User: The target is ribose-phosphate pyrophosphokinase from Geminicoccus: MKRDWPEPRPERTVIDPERLERILVQAAREGRPVSYRQVLDMFGQRLGSGTVGHLCRVLGVVDRARAEHGLPELACLVVRASDGQPGAGYFAAGDPQDPDARAALVARRQEQAFAWAGSL

The starting binder is a nanobody: EVQLVESGGGVVQPGGSLRLSCAASGFAIQFFDLYWYRQAAGIERELIASISWLGKTKYVDSVKGRFTISRDNSENTMYLQMNSLRAEDTGLYYCAAREGNTSDGDPEYWGQGTLVTVSS

Computed backbone of the complex, before any changes:
Amino acid sequence: MKRDWPEPRPERTVIDPERLERILVQAAREGRPVSYRQVLDMFGQRLGSGTVGHLCRVLGVVDRARAEHGLPELACLVVRASDGQPGAGYFAAGDPQDPDARAALVARRQEQAFAWAGSL
Amino acid sequence: EVQLVESGGGVVQPGGSLRLSCAASGFAIQFFDLYWYRQAAGIERELIASISWLGKTKYVDSVKGRFTISRDNSENTMYLQMNSLRAEDTGLYYCAAREGNTSDGDPEYWGQGTLVTVSS
């Protein structure tokens, strides 16, 4: 008997970008960030460096598509529960390295997402 | 390092009031469900009040209308206002925390407790 080994189901091994976007749009409408652990738990995944890395890559997919339509980013809403800041990998080479300047940048980007979500 | 520190316990007469505080460090309480437990001598801890990370409160019947749980995310502190105290409210009061909207319900972090004695 021949056996085909199916691909893993998306909801078990892959973070669905459309569902991730809907979750973060709702957080933006509520005017609040979410933690990495909270988001990963919604996808049945445990907090860890590998799962955070995967989440960050999918956030990149979501935000690239949003930028093509002139929409504010949503990745700035996903932060560490310990200090309320995104992980270091969120920041691009041209972004500030000073922690206070980073926090101010994140707050400004979050406000843009909140203002956009409030107009929906 | 995560730490929860209760304060505000003491000796009061029946009918009196106390306000307990639970100061958190090492995490941002805005992402956490928060709990007050009570332990009378010789009895297991009992959950008496909770406040979710979204602000939904719950109380056991024996304290409803007398106790009010609240949170101040900017001060990283939770409170329990206890009014109309009775001798049966005597016990060690613990705060506890668990990151909200996660898969298991047991608290992850615990304080050391603050003693409340209601004597007549």

Which site are we looking at?

Model: It comprises the target's Glu30, Arg37, Gln38 and Asp41 in helices, and the loop stretches Arg32 to Ser35 and Val79 to Gly84. The starting nanobody has no reliable placement on the target. All structures and binding effects here are computed predictions, not experimental measurements. Numbering runs sequentially along each chain, with no antibody scheme, and each mutant is made from and compared with the incumbent, the best design so far.

User: What does Phe32Ser do in the binder's CDR1?

Model: Predicted binding is reduced. An aromatic ring gives way to a small polar side chain, but neither version is placed reliably enough for contacts to explain the drop.

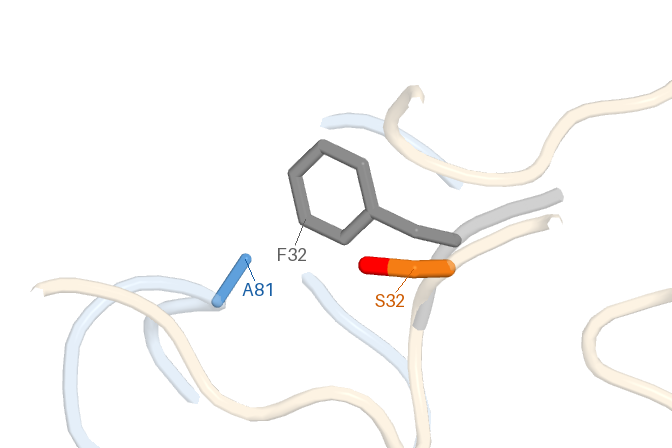
Phe32Ser is shown with target Ala81, with the old side chain gray, the new one orange and the target blue. Here and below, any dashes link polar atoms that lie close in one sampled model; some don't hold up in repeat predictions, and the text doesn't count them.

User: And Glu108Asp, in CDR3?

Model: It reduces predicted binding. The negative charge stays on a shorter side chain, and the binder's position remains uncertain.

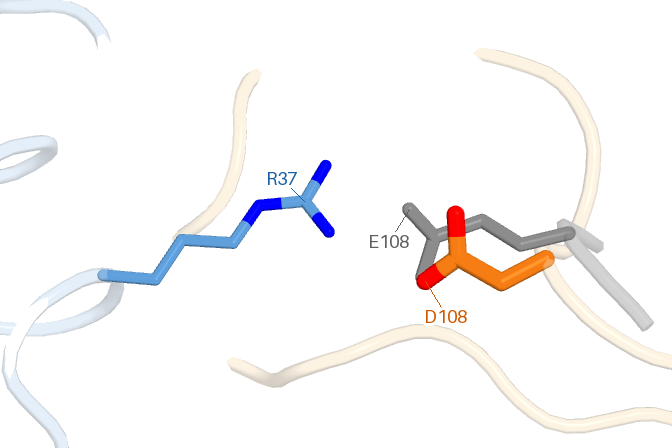
Glu108Asp is shown with target Arg37.

User: What about Glu99Trp, also in CDR3?

Model: Predicted binding is reduced here too. Trading an acid for a bulky aromatic ring yields no dependable pose.

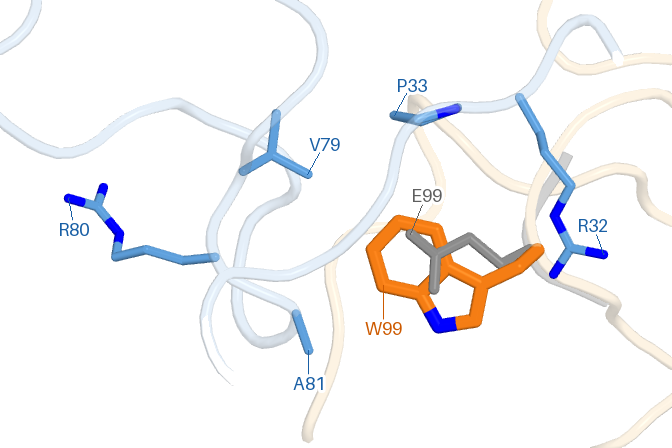
Glu99Trp is shown with target Arg32, Pro33, Val79, Arg80 and Ala81, the old binder overlaid on the new pose.

User: How does Phe31Pro fare in CDR1?

Model: This mutant has reduced predicted binding. Proline removes the aromatic ring and constrains the backbone, but without a settled pose neither change can be blamed.

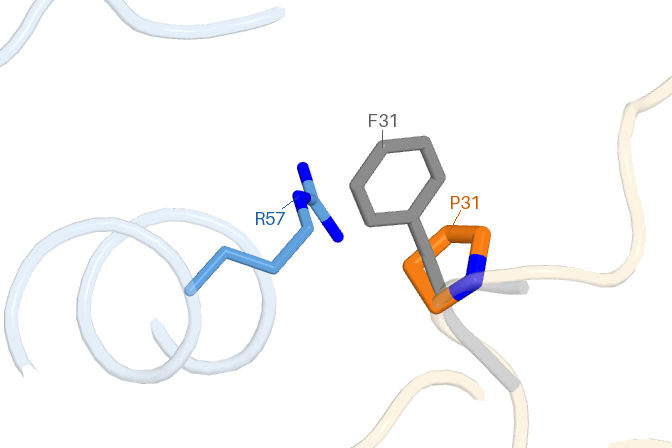
Phe31Pro is shown with target Arg57, the old binder overlaid on the new pose.

User: And Phe31Trp?

Model: Predicted binding is again reduced. The position stays aromatic with a larger ring system, and the placement is still unresolved.

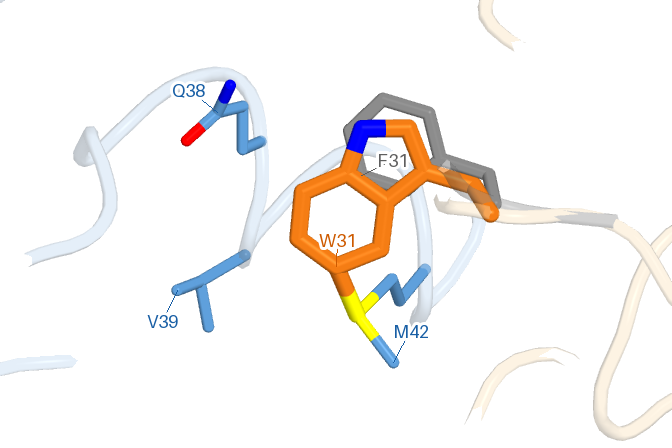
Phe31Trp is shown with target Gln38, Val39 and Met42, the old binder overlaid on the new pose.

User: What happens with Glu108Tyr in CDR3?

Model: The replacement reduces predicted binding. A neutral aromatic group takes the place of the charge, with no trustworthy contacts to interpret.

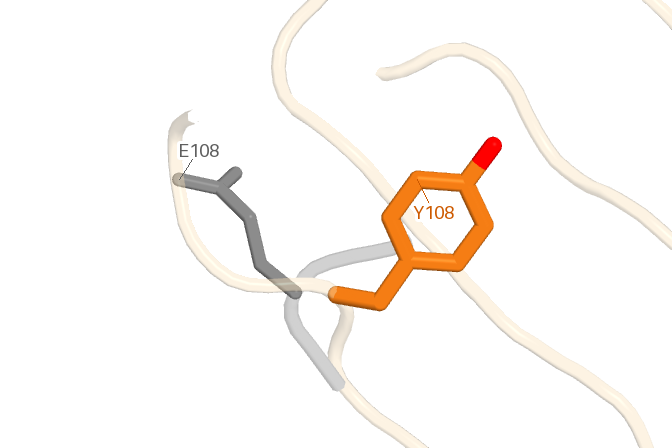
Glu108Tyr is shown with the old binder overlaid on the new pose and no target residue near enough to draw.

User: And Glu108Gln?

Model: Predicted binding is reduced. Glutamine keeps roughly glutamate's shape without its charge. Taken with the aspartate and tyrosine mutants, this suggests that both charge and reach matter, though none has a firm pose to support that reading.

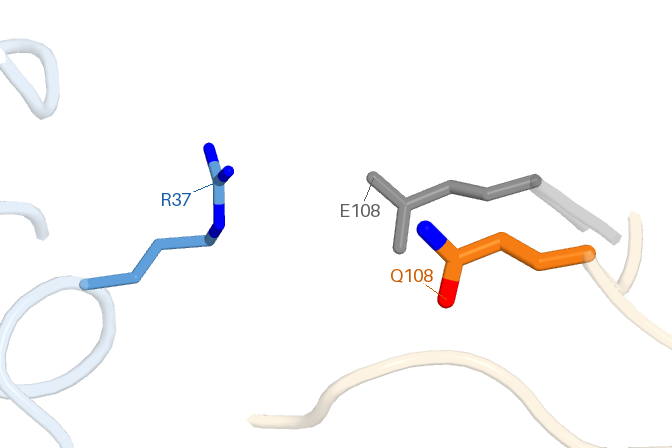
Glu108Gln is shown with target Arg37.

User: What does Thr102Lys do in CDR3?

Model: It reduces predicted binding. A short hydroxyl-bearing side chain becomes long and positive, and the binder still finds no definite position.

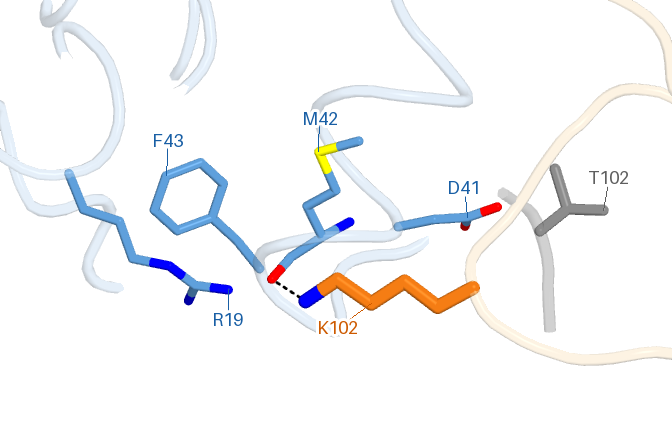
Thr102Lys is shown with target Arg19, Asp41, Met42 and Phe43, the old binder overlaid on the new pose.

User: How about Gly100Ile in the same loop?

Model: Predicted binding is reduced. Isoleucine adds bulk and restricts the backbone shapes that glycine allows, but the pose is too uncertain to show whether either is the cause.

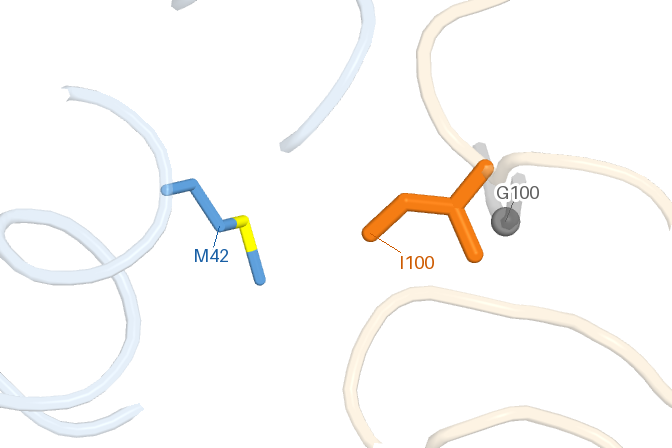
Gly100Ile is shown with target Met42, the old binder overlaid on the new pose.

User: And Glu99Met next door?

Model: This also reduces predicted binding. Like tryptophan, methionine removes the negative charge, which may be the shared cost, although there is no credible interface to inspect.

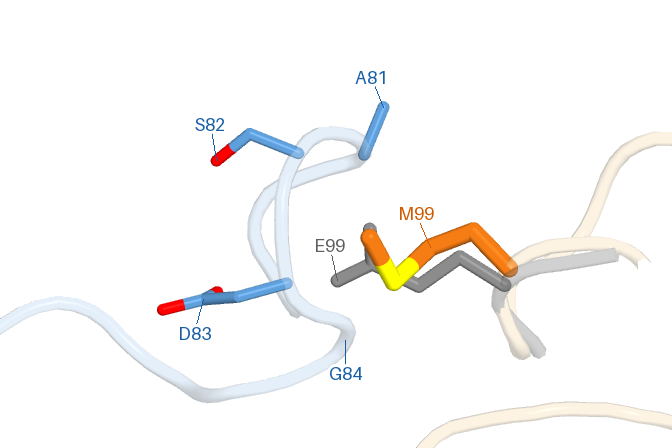
Glu99Met is shown with target Ala81, Ser82, Asp83 and Gly84, the old binder overlaid on the new pose.

User: What comes of Asn101Tyr in CDR3?

Model: Predicted binding is reduced, so the starting design remains the incumbent. Exchanging a small amide for a large ring leaves the placement in doubt.

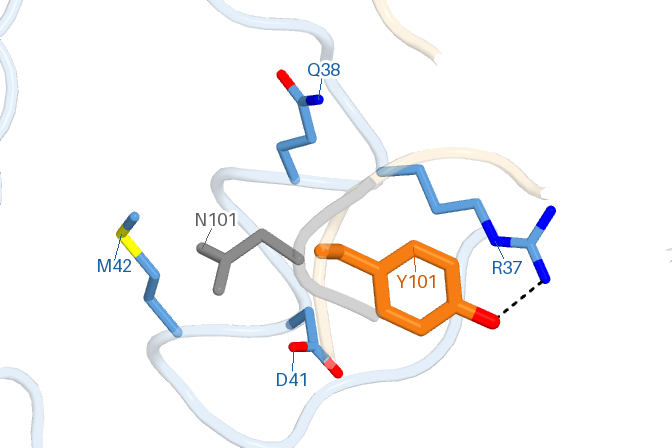
Asn101Tyr is shown with target Arg37, Gln38, Asp41 and Met42.

User: What about Ala28Leu in CDR1?

Model: Predicted binding is greatly improved, and this mutant becomes the incumbent. Where the alanine version has no reliable pose, Leu28 makes a backbone-to-backbone hydrogen bond with target Ala81 and rests against target Asp83.

Alanine has the same backbone groups, so the hydrogen bond is not something only leucine can offer. More likely, the longer nonpolar side chain supplies enough packing against this target loop to hold CDR1 where the bond can form.

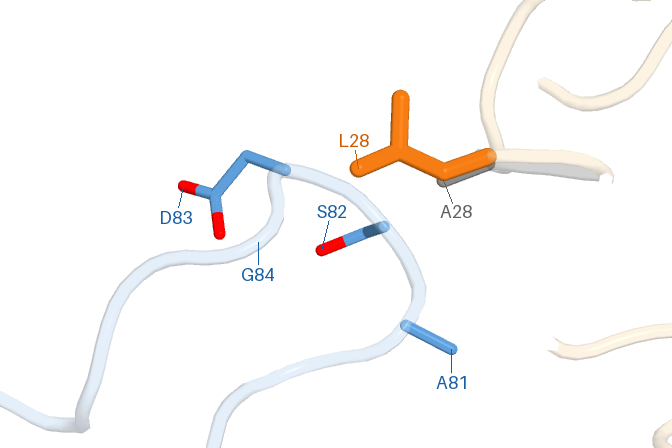
Ala28Leu is shown with target Ala81, Ser82, Asp83 and Gly84.

User: With Leu28 carried forward, what does Leu54Lys do in CDR2?

Model: It improves predicted binding, and Lys54 joins Leu28 in the incumbent. Leu54 lies against target Arg32, whereas Lys54 forms a salt bridge with target Glu30. Lysine carries a positive charge at the end of a long, flexible chain, and pairing it with that acid plausibly gives more than leucine's packing alone.

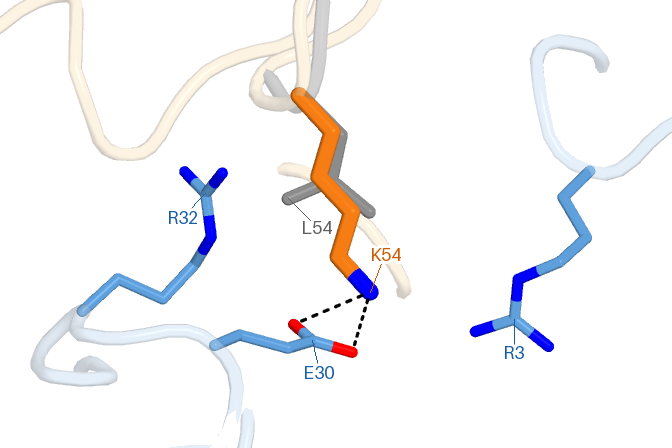
Leu54Lys is shown with target Arg3, Glu30 and Arg32, the old binder overlaid on the new pose.

User: How does Glu99Ala fare in CDR3?

Model: Predicted binding is sharply reduced. Glu99 hydrogen-bonds to target Ser35, and both packs against target Arg37 and forms a salt bridge with it. Alanine retains only the packing.

Elsewhere, binder Phe31 gains contact with target Gln38, binder Trp53 gains contact with target Val34, and binder Arg98 is no longer close to the like charge of target Arg37. These shifts do not make up the loss, which suggests that glutamate's polar interactions are central to the interface.

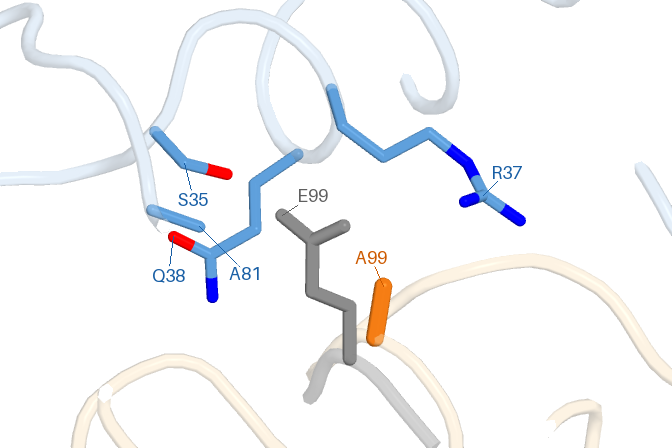
Glu99Ala is shown with target Ser35, Arg37, Gln38 and Ala81.

User: And Phe32Val in CDR1?

Model: It greatly reduces predicted binding. Phe32 only grazes target Ala81, and valine has no consistent target contact, while binder Asn101 gains a hydrogen bond to the backbone of target Gln38. The contacts do not explain so large a drop. Since serine also fares worse here, the ring may help support the binder's own loops.

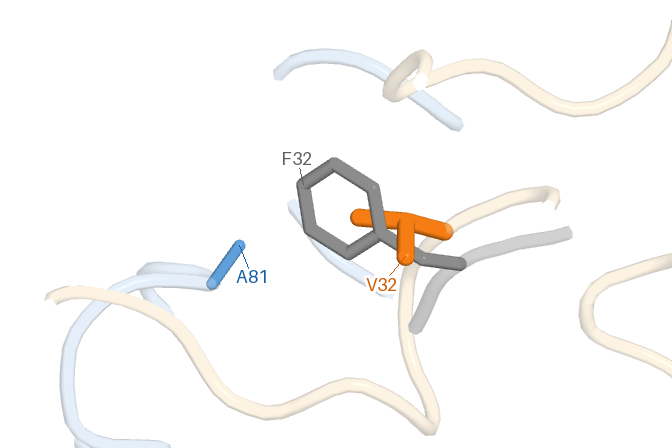
Phe32Val is shown with target Ala81.

User: What happens with Leu28Asn?

Model: Predicted binding is strongly reduced. Asn28 keeps the backbone hydrogen bond with target Ala81 but loses leucine's packing against target Asp83. Asparagine is close to leucine in size but polar, while alanine is nonpolar but short. Together they suggest that this CDR1 position needs nonpolar bulk as well as the backbone bond.

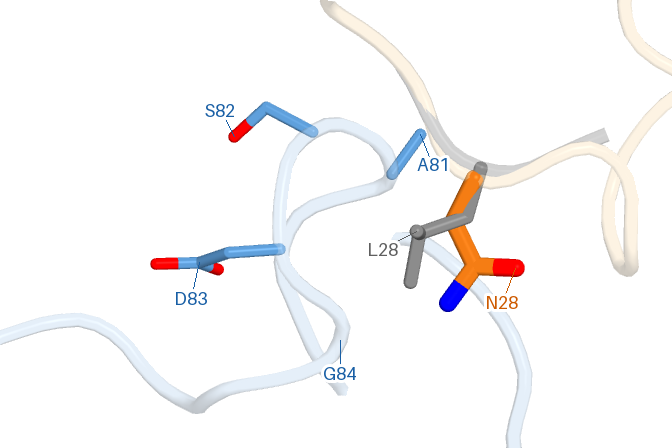
Leu28Asn is shown with target Ala81, Ser82, Asp83 and Gly84.

User: How about Gly26Pro in the same loop?

Model: The replacement reduces predicted binding. Both residues merely brush target Ser82, and binder Arg98 loses its close approach to target Arg37, so the contacts offer no clear cause. Proline may restrict a backbone that benefits from glycine's freedom.

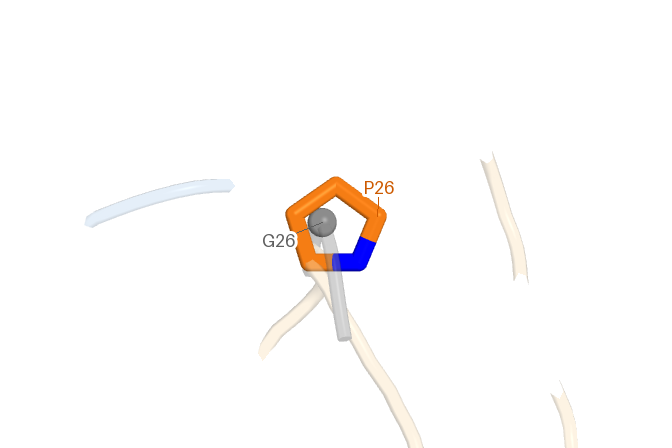
Gly26Pro is shown with no target residue near enough to draw.

User: What does Asn101Ile do in CDR3?

Model: Predicted binding is greatly improved, and the incumbent now carries Ile101 along with Leu28 and Lys54. Asn101 makes only glancing contact with target Gln38 and Asp41, whereas isoleucine packs against both and against target Arg37. The neighbouring binder Thr102 also gains hydrogen bonds to target Asp41 through its backbone and side chain.

Even charged and polar residues have hydrocarbon portions that a nonpolar side chain can lean on. The gain may come from that packing, from seating the loop so that Thr102 can bond, or from both.

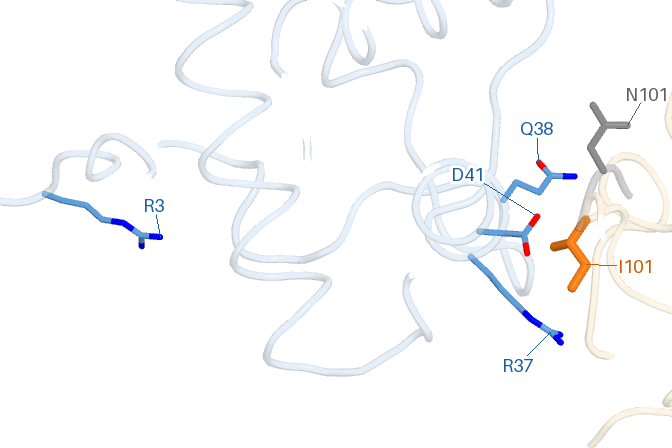
Asn101Ile is shown with target Arg3, Arg37, Gln38 and Asp41.

User: And Ile101Thr?

Model: Predicted binding is essentially unchanged, and the incumbent keeps Ile101. Threonine still packs against target Arg37 and Asp41, though no longer against Gln38. Binder Arg98 also ceases to sit close to target Arg37, which might offset that loss.

Isoleucine and threonine both branch at the first side-chain carbon, unlike asparagine and tyrosine, so that shape may matter more than being wholly nonpolar. Tyrosine is weaker evidence, because it appears only in the starting background.

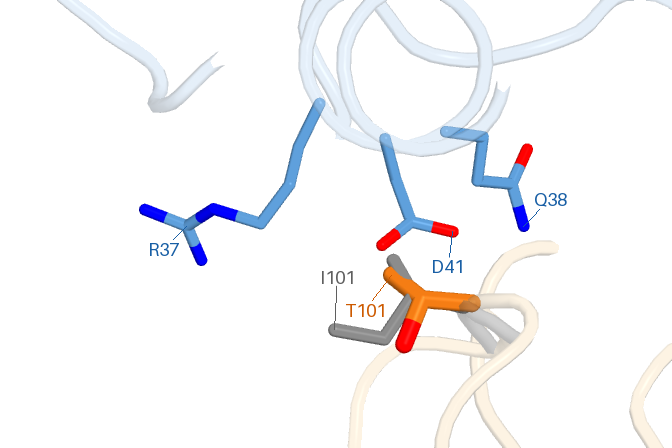
Ile101Thr is shown with target Arg37, Gln38 and Asp41.

User: Which design is best overall?

Model: The one combining Ala28Leu, Leu54Lys and Asn101Ile. Its predicted binding is greatly improved over the start, and its interface is modelled with confidence. Its sequence is: EVQLVESGGGVVQPGGSLRLSCAASGFLIQFFDLYWYRQAAGIERELIASISWKGKTKYVDSVKGRFTISRDNSENTMYLQMNSLRAEDTGLYYCAAREGITSDGDPEYWGQGTLVTVSS

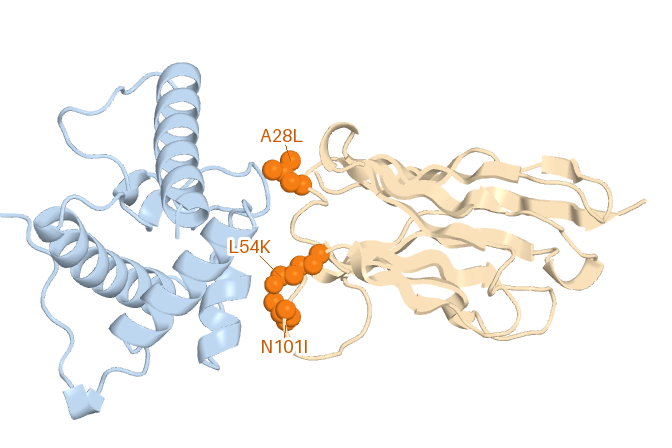
The whole final complex is shown with the target pale blue, the binder pale orange and the side chains that differ from the start as orange spheres.

User: What does this target want from a binder?

Model: In CDR1, the predictions favor a sizeable nonpolar side chain at position 28, with leucine against target Asp83 and its backbone bonded to target Ala81. Binder Phe31 lies across target Pro33, Val34, Ser35, Val79 and Ala81, and its backbone bonds to target Gln38.

In CDR2, they favor a long, positive side chain at position 54, where lysine pairs with target Glu30 and, in the final design, also rests on target Arg32. Binder Trp53 packs against target Arg32, Val34 and Gln38, though no mutant tests it.

In CDR3, they favor glutamates at 99 and 108, both forming salt bridges with target Arg37, and a compact branched residue, isoleucine or threonine, at 101. On either side, binder Gly100 bonds through its backbone to target Gln38, and binder Thr102 bonds to target Asp41. Binder Arg98 sits near the like charge of target Arg37, but no mutant that loses this approach improves predicted binding, and none isolates it.

The predictions argue most strongly against stripping the acid from binder position 99, removing the ring at 32, or putting alanine or asparagine at 28. They also disfavor proline at 26. With less structural support, since those mutants lack a reliable pose, they favor leaving the binder's Phe31, Gly100, Thr102 and Glu108 as they are.